Side-chain changes in a minibinder against a colicin

The starting design is a helical minibinder of 87 residues, set against a colicin from Pseudomonadota.

Target sequence: MKIPDWLLLALWRSMIGEVYSDIRAVAVSLSEERQLTIRYYLDREPTDFDWESLEVVATNLSAQIGTDKIAHVELECEFSDLPVGKLDFMDGVVYSRREYDMPQ

Starting binder sequence: SIVYEIVRLANEGDHREAQKLVDYLRKQRDYEKLEQAVKLLVENGAYFFLFIIILKQGEDKAVEELMKLVSQGNSEEMVKLVMRVLN

Backbone model:
């Protein structure tokens, strides 16, 4: 299922300054009840720093989006060493880092 | 090469440092190197960093154009859009 353009844009605006190299991917789901889940996939175990970063993203998002579009935001941080093709991207991926050496 | 460094930093998610190098090339008016970097970023699917580049230039309408081009997979037009914003 694809992420609506309005949500992707709002998330990208919210993520300015909050993405760092340990984040493998950011995935989201949006339910019919307007519950948004934002999930960081990290390449190491989450720390308070990662949760705080995700809280900032959520705060930035709520400043942009009214409750008529998103009623509640759930945050998730998890470590995964699975290949990127095996990660559960839920309703879509908002950001993913490139996970191979640059050939150039 | 500064072109490869921009791409490496962006691919690793170090967008702040990548942006500093883009800003440096822009201040030097080195549009050839800028275009080389943008082409590689588009090829690598680094769309969030392309968004950052565009947004930093205050080009809100260009952001919506980027979203449409990403949805279409129109790589050539993405390069043109970003280079238009950087000029």
């Amino acid at each position: 299922m694809k992420i609506p353009d309005w949500l992707l844009l709002a998330l990208w605006r919210s993520m300015i300054g909050e993405v760092y190299s340990d984040i493998r991917a950011v995935a989201v789901s949006l339910s019919e009840e307007r519950q948004l889940t934002i999930r960081y996939y990290l390449d190491r175990e989450p720390t308070d720093f990662d949760w705080e970063s995700l809280e900032v993203v959520a705060t930035n998002l709520s400043a942009q989006i009214g409750t008529d579009k998103i009623a509640h935001v759930e945050l998730e941080c998890e470590f995964s060493d699975l290949p990127v093709g095996k990660l559960d991207f839920m309703d879509g991926v908002v950001y993913s880092r490139r996970e191979y050496d640059m050939p150039q | 090469s500064i072109v490869y460094e921009i791409v490496r930093l962006a691919n690793e998610g170090d967008h702040r440092e990548a942006q500093k190098l883009v800003d440096y090339l822009r201040k030097q008016r080195d549009y050839e190197k800028l275009e080389q970097a943008v082409k590689l970023l588009v090829e690598n699917g680094a769309y969030f960093f392309l968004f950052i580049i565009i947004l930093k230039q205050g080009e809100d309408k260009a952001v919506e154009e980027l979203m449409k081009l990403v949805s279409q997979g129109n790589s050539e037009e993405m390069v043109k859009l970003v280079m238009r914003v950087l000029n």

The binder's fourth helix lays Tyr47, Phe48, Phe51, Ile52 and Leu55 across a largely hydrophobic patch around target Trp12 and Ile16. On one side, binder Met67 reaches target Leu8 and Leu9. On the other, binder His15 meets target Val19 and Tyr95, while binder Asn11 and Asn44 hydrogen-bond to target Arg98. All structures and outcomes here are computed, not measured, and real binding may differ. Each trial mutates the incumbent, the best binder so far.

1. Problem: Phe51, in helix 4, rests on target Trp12, Arg13 and Ile16. Is the binder worse with tryptophan in place of Phe51? Solution: Yes, it is predicted to bind far worse. No reliable pose emerges, so it is only an inference that the larger ring does not fit.

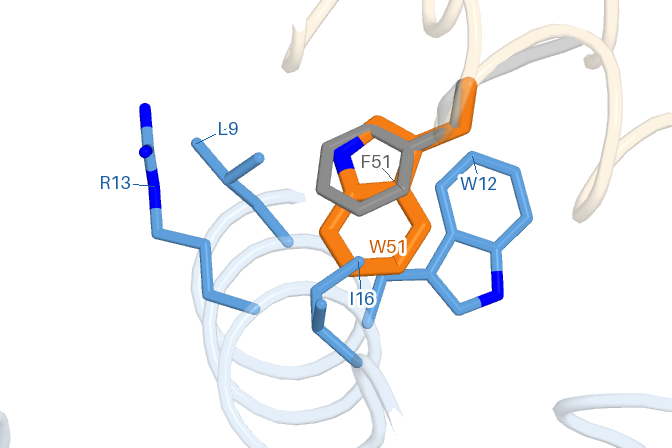
Tryptophan (orange) in place of Phe51 (gray), overlaid on the incumbent's pose, with target Leu9, Trp12, Arg13 and Ile16 (blue). Here and below, any dashes link polar atoms that lie close in one sampled model; some don't hold up in repeat predictions, and the text doesn't count them.

2. Problem: Tyr4, in helix 1, has no consistent contact with the target. What would happen with leucine in place of Tyr4? Solution: Probably little change in predicted binding. Leucine finds no partner either, and a new hydrogen bond from binder Ser71 to target Asp5 brings no evident benefit.

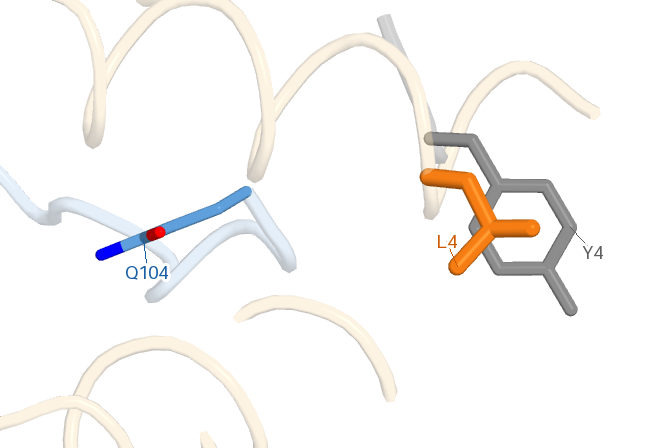
Leucine in place of Tyr4, with target Gln104.

3. Problem: Gly13, in a loop, grazes target Val19, Tyr20, Ser21 and Tyr95. Does aspartate in place of Gly13 give the target a stronger partner? Solution: No, a far weaker one is predicted. The variant cannot be placed with confidence. A charged side chain may have neither room nor enough water here.

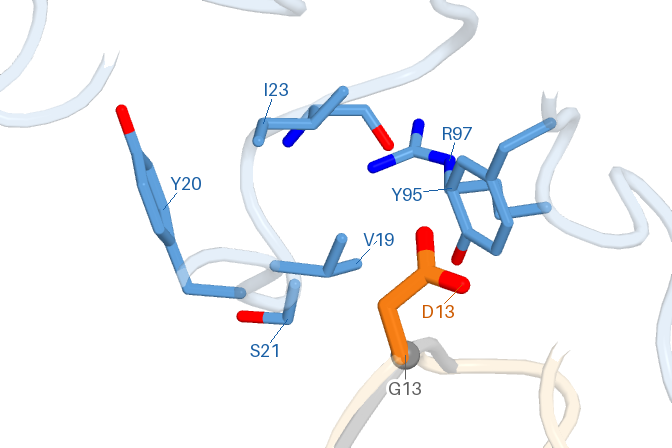
Aspartate in place of Gly13, overlaid on the incumbent's pose, with target Val19, Tyr20, Ser21 and Tyr95.

4. Problem: Phe48, in helix 4, nestles among target Trp12, Met15, Ile16, Val19 and Tyr95. Does isoleucine in place of Phe48 weaken or strengthen binding? Solution: It greatly weakens predicted binding. The pose becomes uncertain. Isoleucine is hydrophobic too, but its short, branched shape probably cannot span the surface that the ring covers.

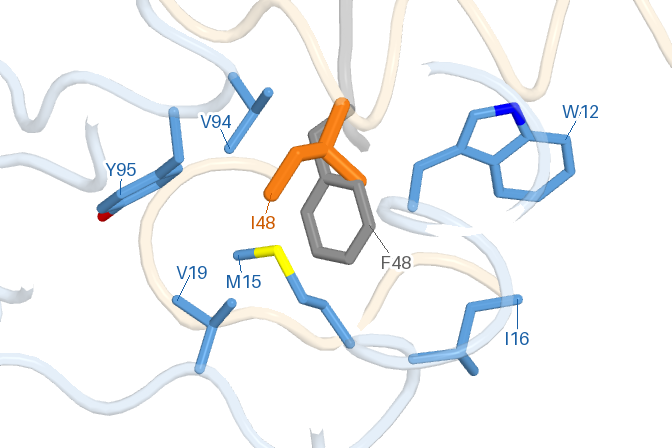
Isoleucine in place of Phe48, with target Trp12, Met15, Ile16, Val19 and Tyr95.

5. Problem: Asn11, in helix 1, lies against target Arg98, and their backbones share a hydrogen bond. Would tyrosine in place of Asn11 be a gain or a loss? Solution: A predicted loss. Tyrosine touches target Arg97 and Arg98, but the backbone bond disappears and binder Leu55 leaves target Ile16. Accommodating the ring may shift the binder.

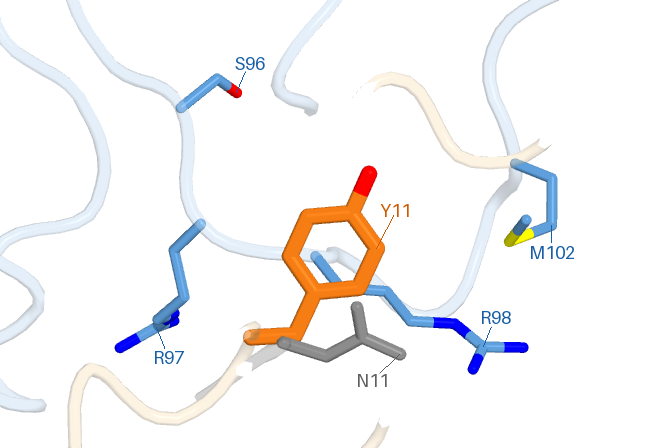
Tyrosine in place of Asn11, with target Arg97 and Arg98.

6. Problem: The loop residue Asp14 makes no lasting target contact. Is the binder worse with glutamate in place of Asp14? Solution: No, it is predicted to bind better and becomes the incumbent. The longer side chain just reaches target Ser21, and binder Ser71 hydrogen-bonds to target Asp5. That bond also forms in trial 2, so the contacts leave the gain largely unexplained.

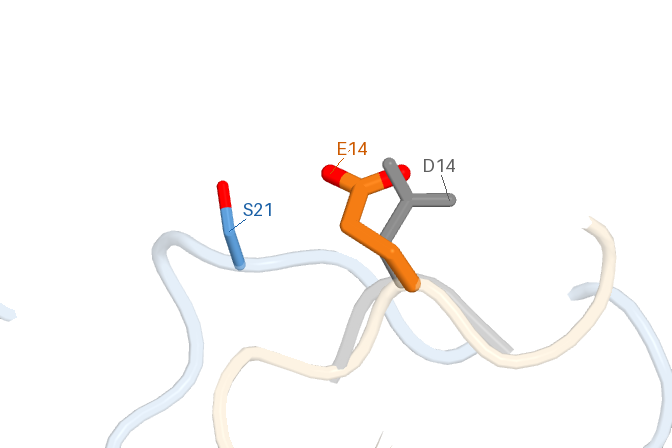
Glutamate in place of Asp14, with target Ser21.

7. Problem: Met67, in helix 5, contacts target Leu8, Leu9 and Trp12. Suppose the binder has valine in place of Met67: what happens? Solution: Predicted binding improves greatly, and the mutation is kept. Valine retains those partners and adds target Asp5, while binder Leu66 reaches target Trp12. The compact side chain may let the helix settle closer, although packing is lost between binder Asn44 and target Arg98, and between binder Phe48 and target Ile16.

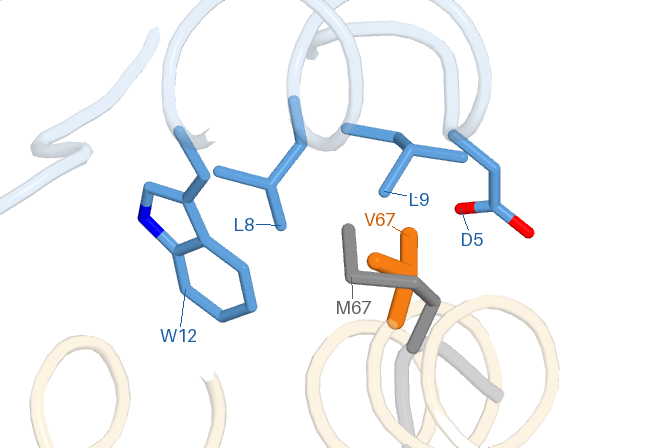
Valine in place of Met67, with target Asp5, Leu8, Leu9 and Trp12.

8. Problem: Lys68, in helix 5, only brushes target Asp5. Does alanine in place of Lys68 make a stronger partner? Solution: No, an equivalent one is predicted. Alanine brushes the same residue, suggesting that lysine's charge contributes little.

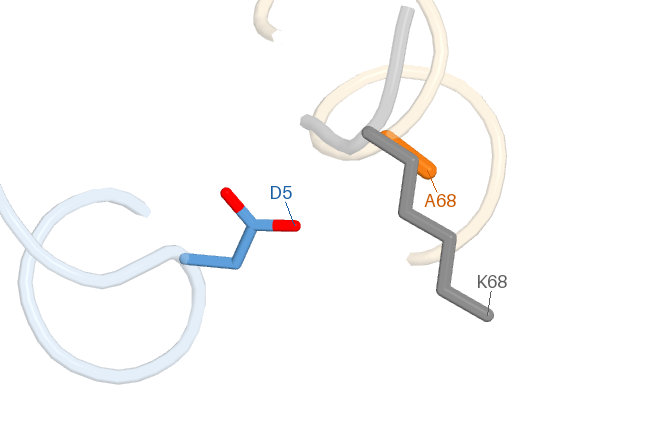
Alanine in place of Lys68, with target Asp5.

9. Problem: Phe48 now sits against target Trp12, Met15, Val19 and Tyr95. Does serine in place of Phe48 weaken or strengthen binding? Solution: Modelled binding weakens sharply. No dependable pose results. A small polar group presumably leaves this hydrophobic surface uncovered.

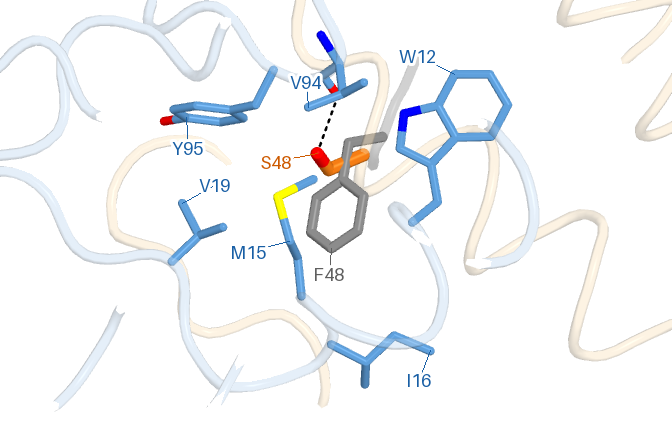
Serine in place of Phe48, with target Trp12, Met15, Val19 and Tyr95.

10. Problem: Leu55, in helix 4, meets target Ile16, and binder Val63, in helix 5, meets target Leu9. Would methionine in place of Leu55, with glycine in place of Val63, be a gain or a loss? Solution: A predicted gain, and both mutations join the incumbent. Methionine stays on target Ile16, while glycine hardly reaches target Leu9. Binder Phe51 picks up that leucine, binder Phe48 regains target Ile16, and binder Glu14 hydrogen-bonds to target Ser21. The helices may fit more snugly, but neither mutation can be credited alone.

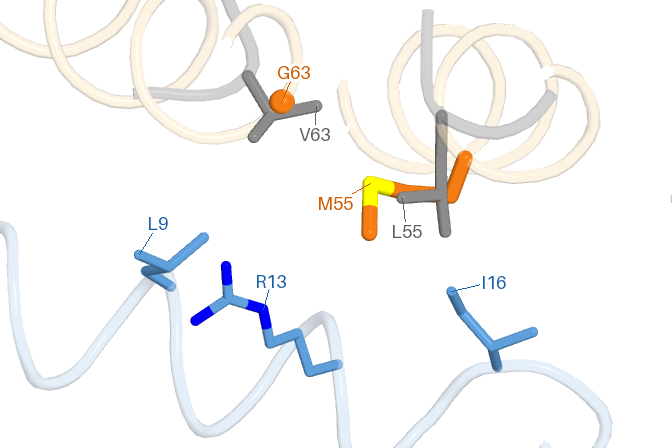
Methionine in place of Leu55 and glycine in place of Val63, with target Leu9, Arg13 and Ile16.

11. Problem: Glu12, in helix 1, skims target Ser21 and Arg97, while binder Phe51 covers target Leu9, Trp12, Arg13 and Ile16. Is the binder worse with methionine in place of Glu12 and valine in place of Phe51? Solution: Yes, predicted binding is far worse. Methionine makes only glancing contacts, and valine keeps just target Trp12. Despite some new contacts elsewhere, helix 5 loses packing and the salt bridge from binder Glu64 to target Arg13. The missing ring is a plausible cause, though the trial does not isolate it.

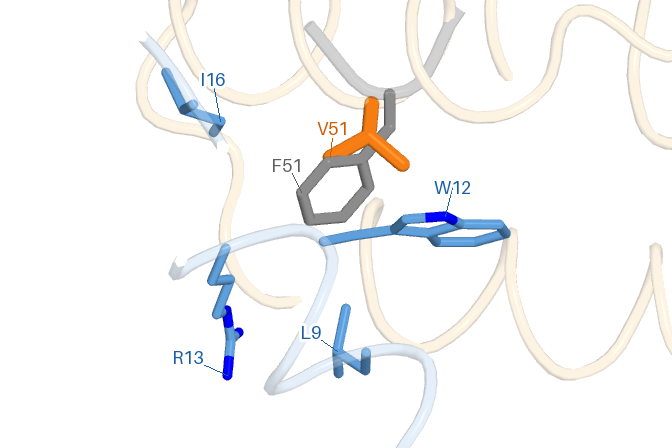
Valine in place of Phe51, with target Leu9, Trp12, Arg13 and Ile16.

12. Problem: Glu14 touches and hydrogen-bonds to target Ser21. What would happen with histidine in place of Glu14? Solution: Little change in binding is expected. Histidine keeps the contact without the hydrogen bond, which therefore seems dispensable.

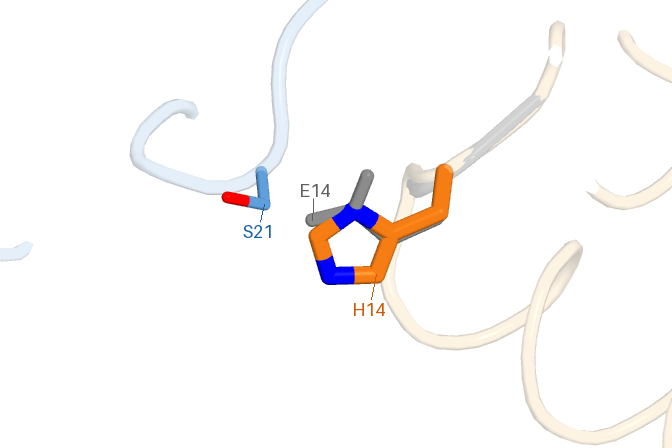
Histidine in place of Glu14, with target Ser21.

13. Problem: Gly13 still lightly touches target Val19, Tyr20, Ser21 and Tyr95. Does methionine in place of Gly13 give the target a stronger partner? Solution: No, a much weaker one is computed. Methionine presses on all four, plus target Ile23 and Arg97. However, binder Glu14 loses its hydrogen bond, and binder His15 leaves target Val19 and Tyr95. The added bulk apparently pries its neighbours away.

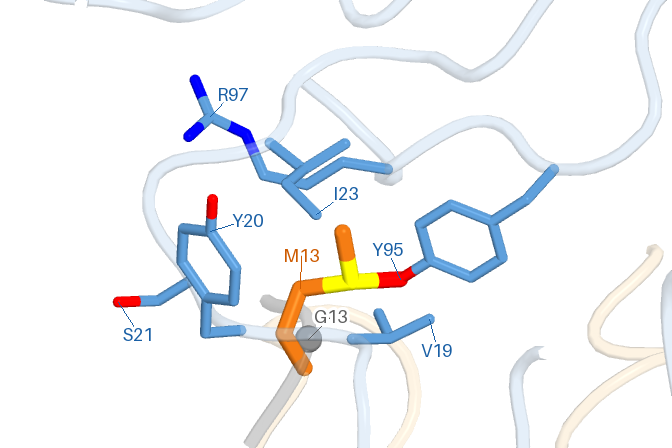
Methionine in place of Gly13, with target Val19, Tyr20, Ser21, Ile23, Tyr95 and Arg97.

14. Problem: In the incumbent, Tyr4 leans on target Pro103. Does asparagine in place of Tyr4 weaken or strengthen binding? Solution: Neither, as predicted binding holds steady. The proline contact vanishes, so it is probably worth little.

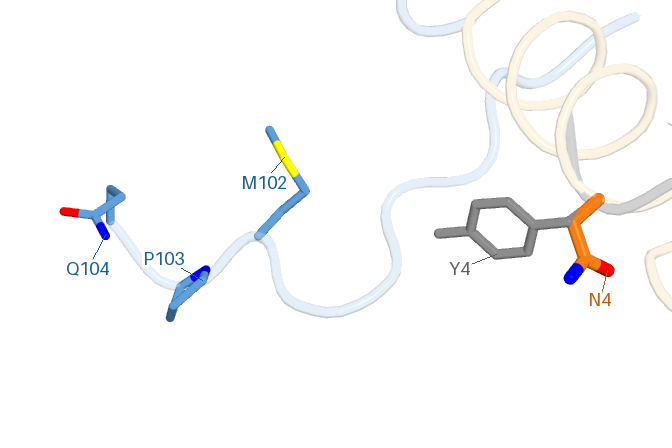
Asparagine in place of Tyr4, with target Met102, Pro103 and Gln104.

15. Problem: Tyr47, in helix 4, lies against target Trp12. Would isoleucine in place of Tyr47 be a gain or a loss? Solution: Neither is predicted. Isoleucine still meets the tryptophan, although binder Leu66 no longer does, and binder Asn44 changes how it hydrogen-bonds to target Arg98. A nonaromatic hydrophobic side chain seems sufficient here.

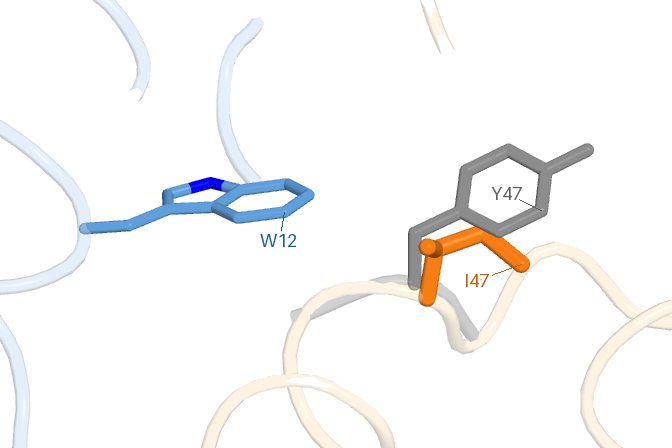
Isoleucine in place of Tyr47, with target Trp12.

16. Problem: Gly13 sits just within reach of target Val19, Tyr20, Ser21 and Tyr95. Is the binder worse with tyrosine in place of Gly13? Solution: Yes, it is expected to bind far worse. Tyrosine contacts target Tyr20, Ser21 and Tyr95 and hydrogen-bonds to target Arg97, but binder Glu14 and His15 suffer the same losses as in trial 13. Charged, flexible and aromatic replacements all fare badly, suggesting that the loop needs glycine's small size or backbone freedom.

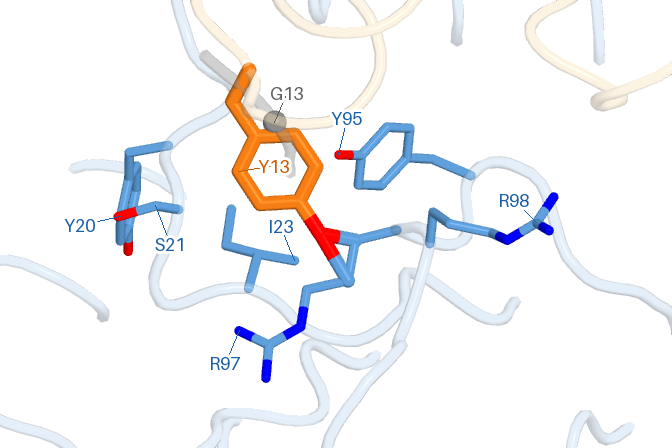
Tyrosine in place of Gly13, with target Tyr20, Ser21, Tyr95 and Arg97.

17. Problem: Asn11 bonds through its backbone to target Arg98, while binder Glu64, in helix 5, touches target Leu9 and pairs with target Arg13. What would happen with glutamate in place of Asn11 and valine in place of Glu64? Solution: Computed binding hardly changes. Glutamate keeps the backbone bond and adds a salt bridge to target Arg98. Valine keeps the leucine contact, and binder Asp60 takes over the bridge to target Arg13. The two effects may be small or may cancel.

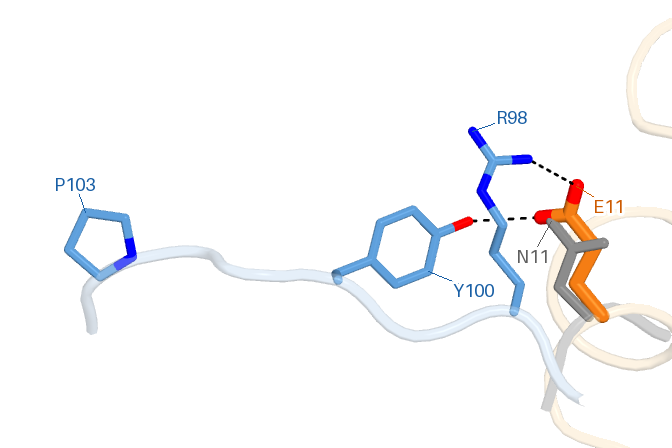
Glutamate in place of Asn11, with target Arg98, Tyr100 and Pro103.

18. Problem: Tyr4 rests on target Pro103. Does isoleucine in place of Tyr4 make a stronger partner? Solution: No, the prediction is an equivalent one. Isoleucine scarcely reaches the proline, again suggesting a peripheral position.

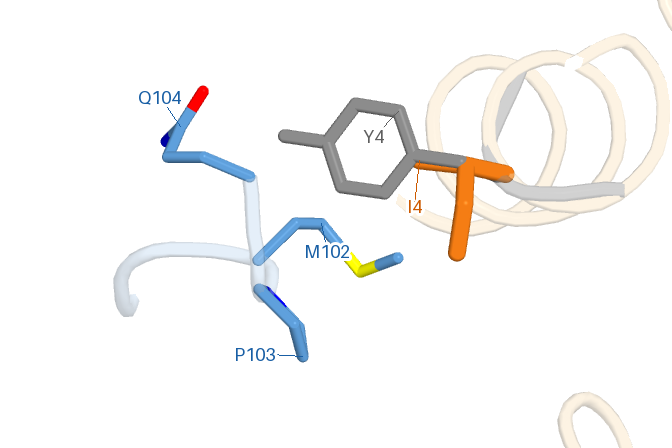
Isoleucine in place of Tyr4, with target Met102, Pro103 and Gln104.

19. Problem: His15, in helix 2, sits against target Val19 and Tyr95. Does tyrosine in place of His15 weaken or strengthen binding? Solution: It weakens predicted binding. Tyrosine keeps both partners, and binder Asn44 gains a hydrogen bond to target Arg98, so the contacts do not explain the loss.

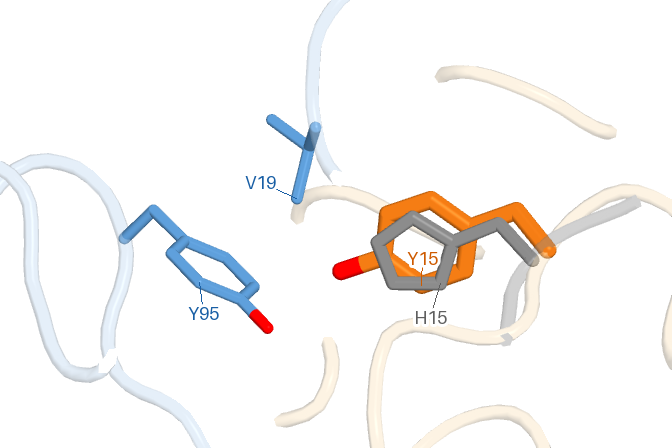
Tyrosine in place of His15, with target Val19 and Tyr95.

The best design overall is the incumbent from trial 10, which carries Glu14, Met55, Gly63 and Val67. Its interface is modelled with confidence, and it is predicted to bind far better than the start.

Final binder sequence: SIVYEIVRLANEGEHREAQKLVDYLRKQRDYEKLEQAVKLLVENGAYFFLFIIIMKQGEDKAGEELVKLVSQGNSEEMVKLVMRVLN

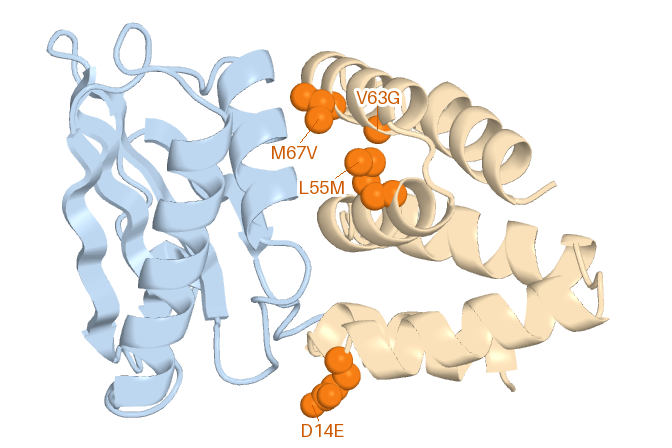
The final complex, with the target pale blue, the binder pale orange and side chains that differ from the start as orange spheres.

The predictions favor a binder that covers the hydrophobic patch around target Trp12 with phenylalanines at binder positions 48 and 51. Beside them, they prefer compact valine to methionine at 67, and methionine at 55 together with glycine at 63. Facing target Val19, Ser21 and Tyr95, the binder does best with glycine at 13, glutamate or histidine at 14, and histidine at 15. Binder position 11 appears to need a residue that preserves the backbone hydrogen bond to target Arg98, whereas binder positions 4, 47 and 68 tolerate the replacements tried.

The changes to avoid in the binder, according to the predictions, are adding a side chain at 13, shrinking Phe48, enlarging or probably shrinking Phe51, and putting tyrosine at 11 or 15. Extra contacts at one position are a poor trade when its neighbours lose their own fit to the target.